# Minibinder variants against ribonuclease H

This site on ribonuclease H, an enzyme that cleaves the RNA strand of RNA–DNA hybrids, posed a problem of mixed chemistry. A small helical binder had to span a cluster of acidic side chains, a polar stretch rich in asparagine, and an aromatic patch beside a lysine-bearing loop. All structures and outcomes described here were predicted computationally, and none was measured.

Target sequence: MSGALSEAGAGPRPVVIHTDGACSGNPGPGGWGAILKFGDTEKELKGGEAHTTNNRMELLAAISALEALTRPCTVDLYTDSQYVKNGIGSWIHNWKRNGWKTADKKPVKNVDLWQRLDAALKSHQVRWHWVKGHAGHDENERADQLARDGLTENRMKSRIG

Starting binder: MSFEAKVEFKERFDEASLQYADYMLRKGIVSEEEFMDLFEIIQYAQDKTRRMRRRERRRLRRQ

Predicted structure:
């Protein structure tokens, strides 16, 4: 049995993504971070906004990571956000059916990012992994640091301009 | 109260708060908009608690 057969028999190699969002105040300065791993290759992404919410940063982390993929991928995506978990696992089905409106015919909160996430998901086969908040993994801690770096880097932008 | 006990209490409180918010939505006590606002507040609190655990774990690994 050759090594090439063994590698082929391992199945499709997923892109493993770890995401996190952070916010100082809610609303307030926020940041997001993501780590994308494919085989031995890693890519770190981060960003932020001077006036945002924690939930928007959690969404933006997942969105930005998926949008960074240049071709259709199988993705294992890790987040500890219950907001993203409940949105993807439950709420989005009704939102799409109802034209992204609440029962009171108001736009769904954060609809701009939810629609962007939904669009990004169509290009890939994404398996969601909901990490409990106290499960310590190095990648989750790295994503957290990237989010805090993004927050810090973007906190000053509203003061300057 | 120990760090672990304090953080565990916060986690239980926030989880119970989320369950009660969901109950209020199902019973029509709060609107969908009100529920989403409550959910966001609770999520922010849970995120702060998760970060407390991450910082403490990092400190203990360095000892």

Each round was made from the running best, initially the starting binder, and compared with it.

1. Glu32Gln made predicted binding weaker and was not kept. Glu32, in the binder's second helix, had hydrogen-bonded to the target's Trp95 and Ala103 backbone while resting against Thr102. The variant could not be placed on the target with confidence. Glutamine has nearly the same shape, which suggested that the charged carboxylate was the better hydrogen-bond acceptor here.

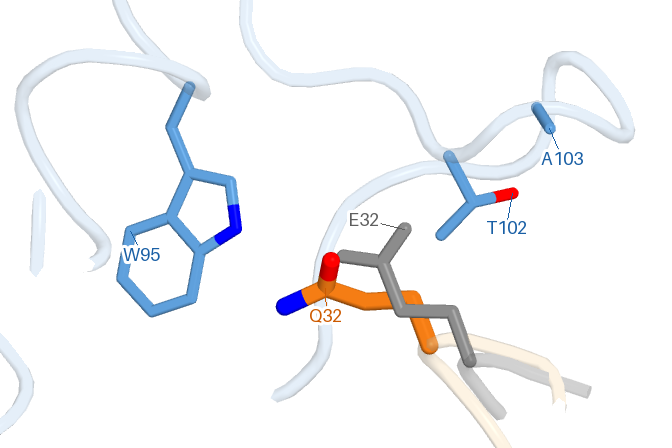
Glu32Gln, with the old side chain gray, the new one orange, and target Trp95, Thr102 and Ala103 blue. Here and below, any dashes link polar atoms that lie close in one sampled model; the text follows the consensus of the predictions, so the two can differ.

2. With Lys48Met, computed binding went down, so lysine stayed. This second-helix residue had only grazed the target's Cys23, and the methionine variant gave no reliable complex. So slight a contact did not explain the loss.

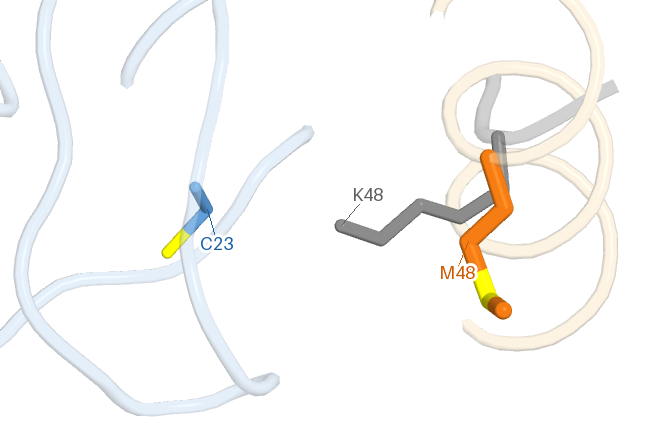
Lys48Met beside target Cys23.

3. Tyr44Phe left predicted binding about the same and was not adopted. The tyrosine had lain against target Gly25, Asn26 and Asn54, with a hydrogen bond to the Gly25 backbone. Phenylalanine lacked that bond but covered Ser24, Gly25 and Asn26 in the same target loop, so the hydroxyl appeared dispensable.

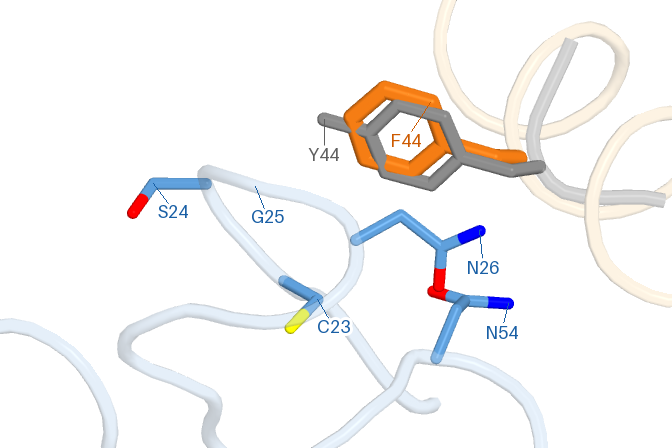
Tyr44Phe with target Ser24, Gly25, Asn26 and Asn54.

4. The Glu32Asp variant was predicted to bind far worse and was dropped. No dependable model of its complex emerged. Aspartate keeps the charge but is one carbon shorter, and may have been unable to reach target Trp95 and the Ala103 backbone. Taken with round 1, this implied that the position needed both length and charge.

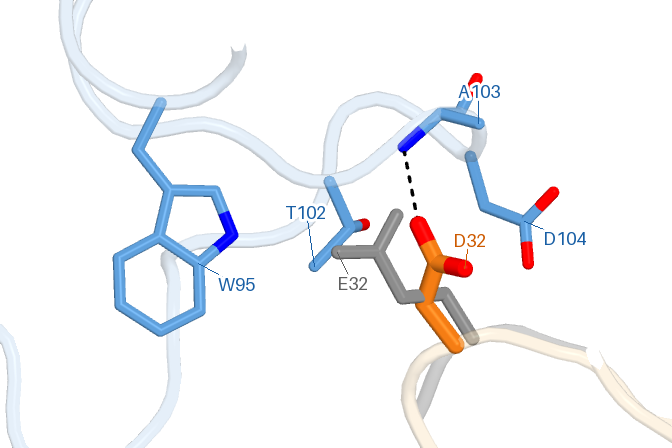
Glu32Asp near target Trp95, Thr102, Ala103 and Asp104.

5. Glu33Ser made predicted binding much stronger and became part of the running best. The glutamate, near the start of the second helix, had formed a salt bridge with target Lys106. Serine lay against that lysine and hydrogen-bonded to target Asp104 through both side chain and backbone. Binder Ser31 also bonded to Asp104, while binder Glu40 let go of target Thr53. A shorter side chain probably allowed this end of the helix to settle against the loop.

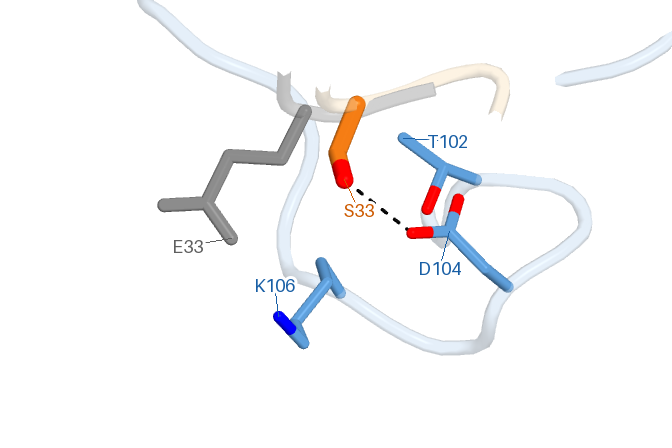
Glu33Ser with target Thr102, Asp104 and Lys106.

6. Ser33Lys and Arg50His together sent computed binding sharply down, and both were discarded. Binder Ser33 had held target Asp104, and binder Arg50 had paired with target Asp80. The variant's position on the target was uncertain. Lysine might have been repelled by target Lys106, and a mostly neutral histidine would replace a salt bridge poorly, but the two effects could not be separated.

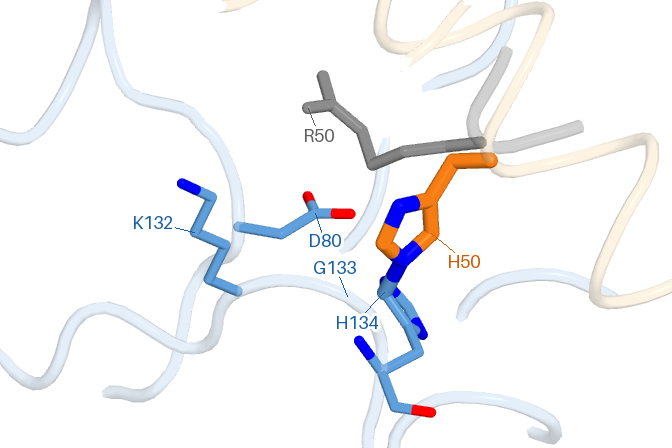
Arg50His near target Asp80, Lys132, Gly133 and His134.

7. With Gln43Ser, the design was predicted to bind better, and the change was carried forward. Midway along the second helix, glutamine had only brushed target Asn55, Gln82 and Tyr83. Serine hydrogen-bonded to Asn55, as did binder Glu40, and binder Tyr44 gained contact with target Asn54. This closer polar fit apparently outweighed the loss of the links from binder Glu40 to target Lys109 and from binder Gln46 to target Gln82.

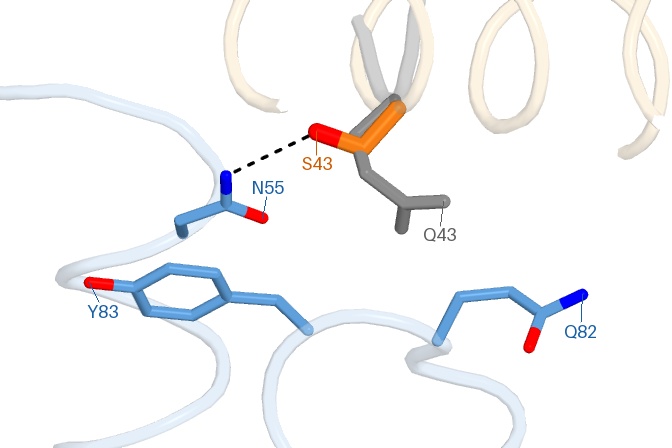
Gln43Ser among target Asn55, Gln82 and Tyr83.

8. After Arg50Lys, computed binding was essentially level, and the running best stood. Arginine had paired with target Asp80, whereas lysine also reached Asp20 and Glu58 in the acidic cluster and touched target Gly133. Target Glu141 switched partners from binder Arg58 to Arg57. Either positive side chain seemed adequate, and the added salt bridges brought no clear benefit alone.

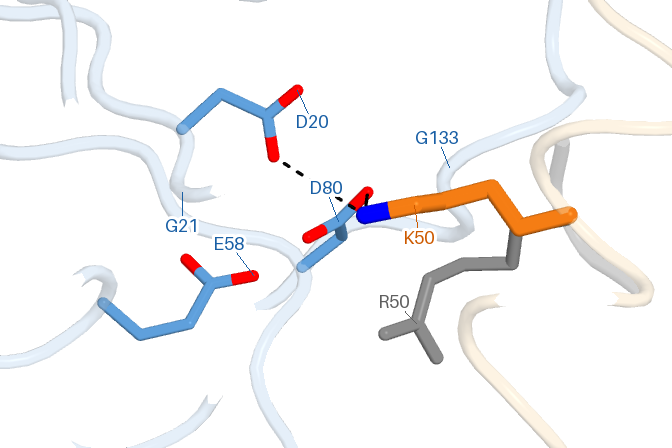
Arg50Lys with target Asp20, Glu58, Asp80 and Gly133.

9. Arg53Leu made little difference to predicted binding and was set aside. The arginine had no lasting partner, while leucine rested on target His134 and binder Glu11 met target Lys132. Binder Tyr44, however, lost its bond to target Gly25 and its contact with target Asn54, so gains and losses may have cancelled.

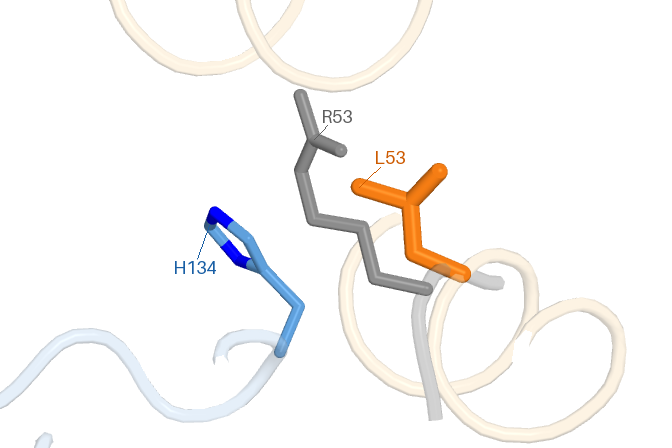
Arg53Leu beside target His134.

10. The Ser43Asp variant was predicted to bind about as well as the running best, which kept serine. Aspartate only skimmed target Asn55, Gln82 and Tyr83, and the hydrogen bonds from binder positions 43 and 40 to Asn55 disappeared. Binder Glu40 regained its salt bridge with target Lys109. The bonds to Asn55 therefore did not seem essential with this short polar side chain.

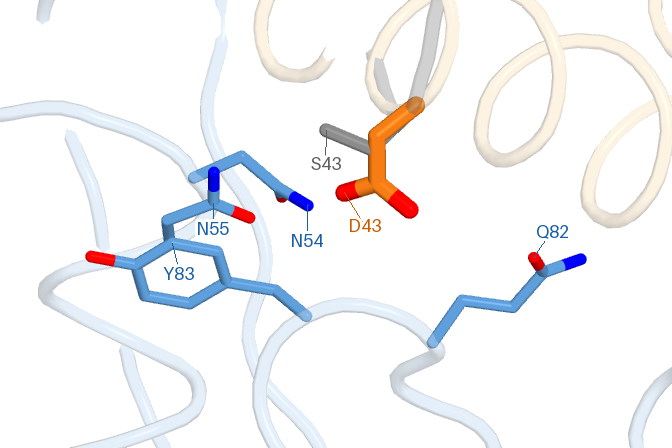
Ser43Asp among target Asn54, Asn55, Gln82 and Tyr83.

11. Predicted binding was weaker with Ser43Ala, and serine again remained. Alanine made only a glancing contact with target Asn55. Binder Glu40 lost hydrogen bonds to target Asn26 and Asn55 while recovering its bridge to target Lys109. Since aspartate had been tolerated despite similar losses, the preference was plausibly for a small polar residue more than for any particular bond.

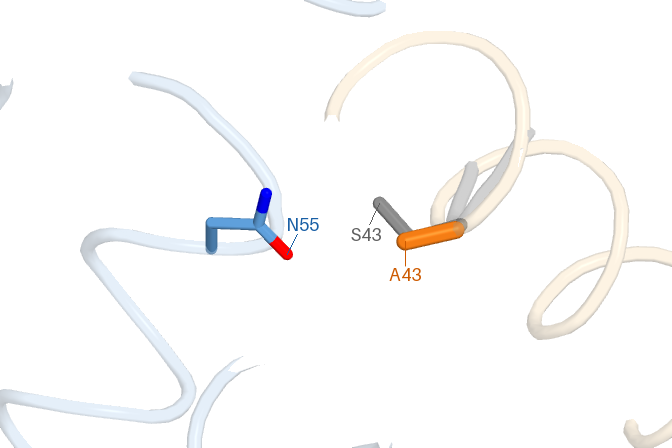
Ser43Ala next to target Asn55.

12. Tyr44Arg combined with Asp47Lys lowered computed binding, and neither was retained. Binder Asp47 had touched target Asn54 and sat near the like-charged target Glu58. Lysine instead formed salt bridges with target Asp20, Glu58 and Asp80. Arginine at binder position 44 kept only the contact with target Asn26, and binder Glu40 and Ser43 lost their bonds to target Asn55. The losses along the polar stretch may have outweighed the better charge pairing, though neither change was tested alone.

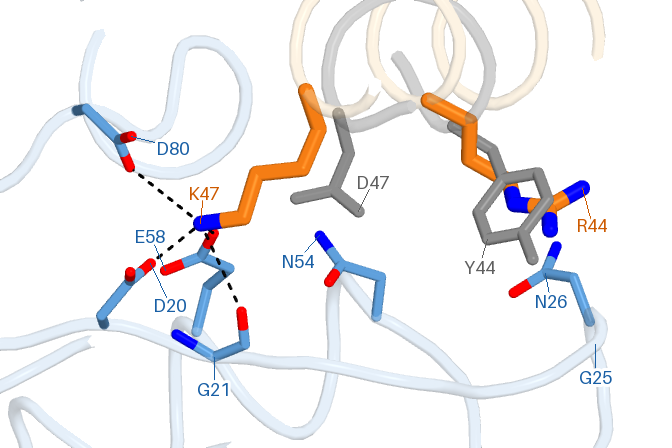
Tyr44Arg and Asp47Lys with target Asp20, Gly25, Asn26, Asn54, Glu58 and Asp80.

13. Phe35Ile left predicted binding much weaker and was rejected. The phenylalanine had leaned on target Trp91, but isoleucine found no consistent contact. One helical turn away, binder Phe39 also came off target Gln82 and Tyr83. The shorter, branched side chain probably could not reach the tryptophan or support the neighbouring ring.

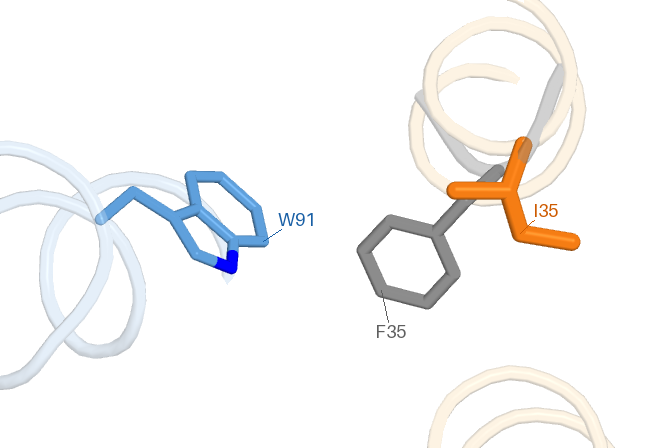
Phe35Ile beside target Trp91.

14. Computed binding hardly moved with Arg53Lys, so the running best was unchanged. Neither side chain engaged the target steadily, consistent with a neutral exchange of one long, positive residue for another.

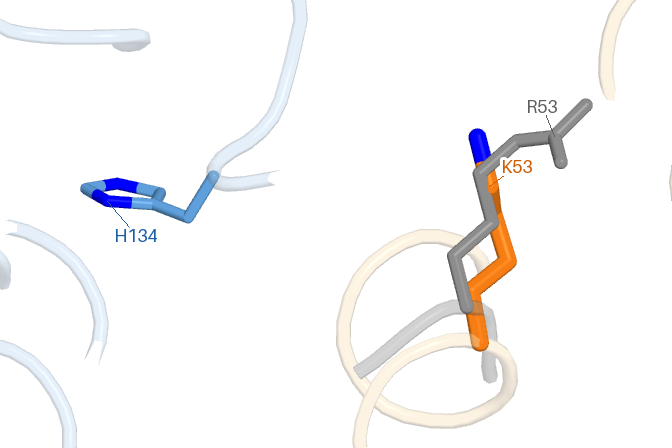
Arg53Lys near target His134.

15. With Phe39Ser, the binder was predicted to bind far worse, and phenylalanine was kept. Its ring had nestled among target Gln82, Tyr83, Asn86 and Trp91, whereas serine scarcely reached Trp91. Removing so much nonpolar surface likely left a gap over the aromatic patch that a small hydroxyl group could not fill.

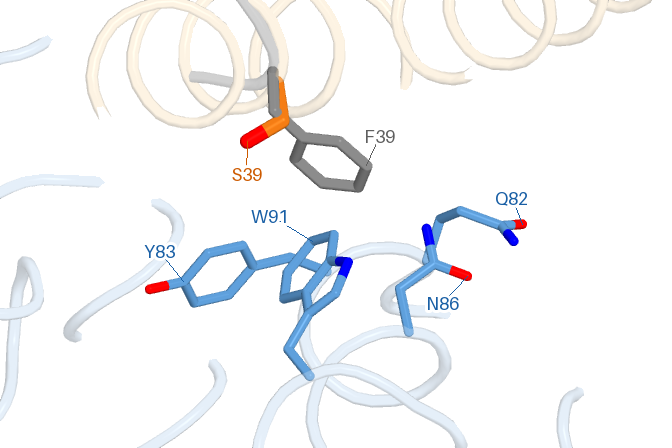
Phe39Ser among target Gln82, Tyr83, Asn86 and Trp91.

16. Met36Phe gave similar predicted binding and was not carried forward. Both side chains lay against target Trp91 and Trp95. Phenylalanine also touched target Thr102, but binder Glu32 lost its hydrogen bond to Trp95. The position seemed to accept either hydrophobic residue, with no net reward for extra bulk.

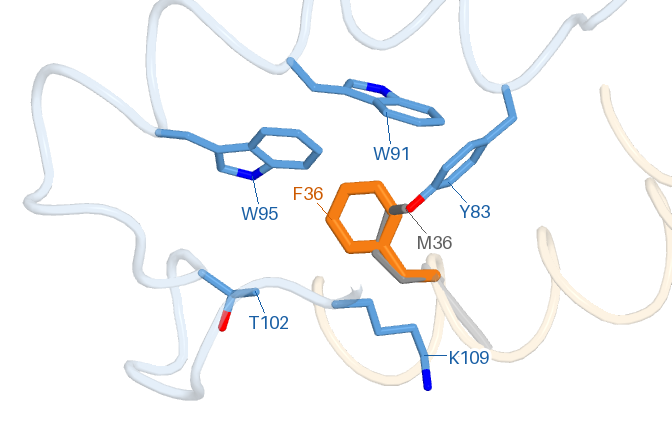
Met36Phe with target Tyr83, Trp91, Trp95 and Thr102.

17. When Arg50Lys and Arg53Leu were combined, computed binding went up, and both entered the running best. Lysine extended arginine's pairing with target Asp80 to target Asp20 and Glu58, and leucine gave position 53 a contact with target His134. In the binder's first helix, Lys10 met His134 and Glu11 formed a salt bridge with target Lys132, although binder Tyr44 loosened as in round 9. Each change had been neutral alone, so the gain apparently needed both, perhaps because together they drew in the first helix.

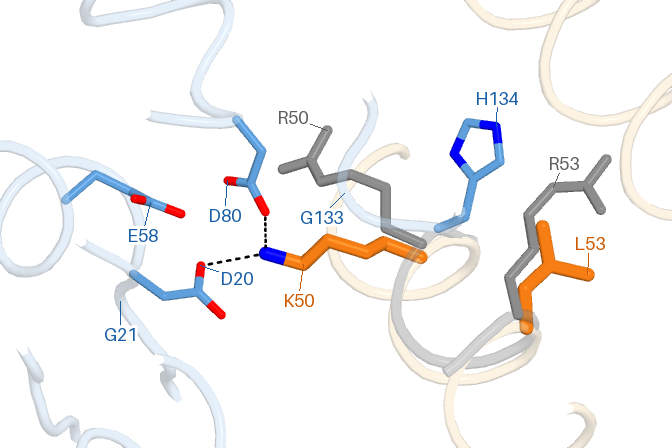
Arg50Lys and Arg53Leu with target Asp20, Glu58, Asp80, Gly133 and His134.

18. Ser33Asp with Phe39Trp left predicted binding roughly unchanged, and the pair was not adopted. Aspartate gave up serine's contacts with target Asp104 and Lys106, while tryptophan covered target Gln82, Tyr83, Asn86 and Trp91, as phenylalanine had. Binder Glu32 also lost its bond to target Trp95. The larger ring may have offset these losses, or shortness may have mattered most at position 33, but the contacts did not settle which.

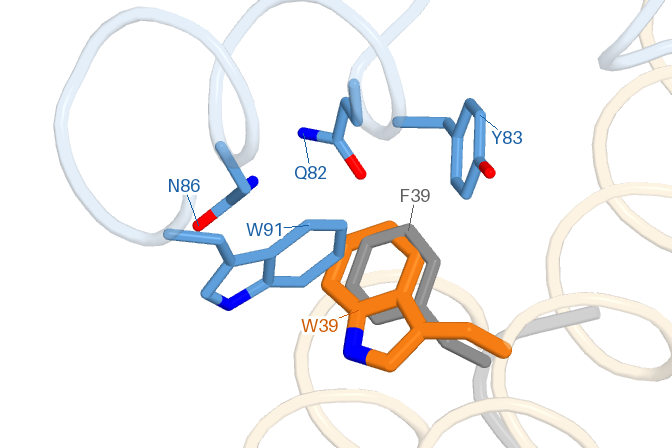
Phe39Trp among target Gln82, Tyr83, Asn86 and Trp91.

The best design overall was that of round 17, carrying Glu33Ser, Gln43Ser, Arg50Lys and Arg53Leu. It was predicted to bind far better than the starting binder, and its interface was modelled with confidence.

Final binder: MSFEAKVEFKERFDEASLQYADYMLRKGIVSESEFMDLFEIISYAQDKTKRMLRRERRRLRRQ

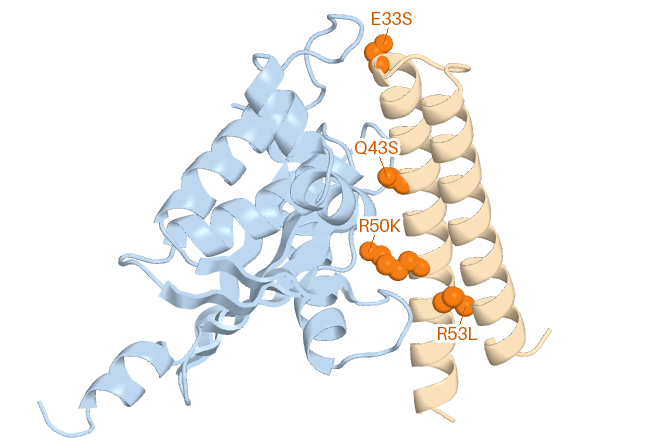
The final complex, with the target pale blue, the binder pale orange, and side chains that differ from the start as orange spheres.

The predictions favored a helix whose chemistry changed along its length to match the target. At the aromatic patch, they favored rings at binder positions 35 and 39, methionine or phenylalanine at 36, and glutamate at 32. Serine suited position 33, facing target Asp104, and a small polar residue suited 43, facing target Asn55. Either tyrosine or phenylalanine served at binder position 44.

At the acidic end, they favored lysine at binder position 50 together with leucine at 53. Binder Arg51, Arg54 and Arg58 supplied further salt bridges there, though they were never varied. The changes to avoid, by these predictions, were shortening or neutralizing binder Glu32, removing the ring at 35 or 39, and placing alanine at 43 or methionine at 48. Extra salt bridges were not in themselves enough to strengthen predicted binding.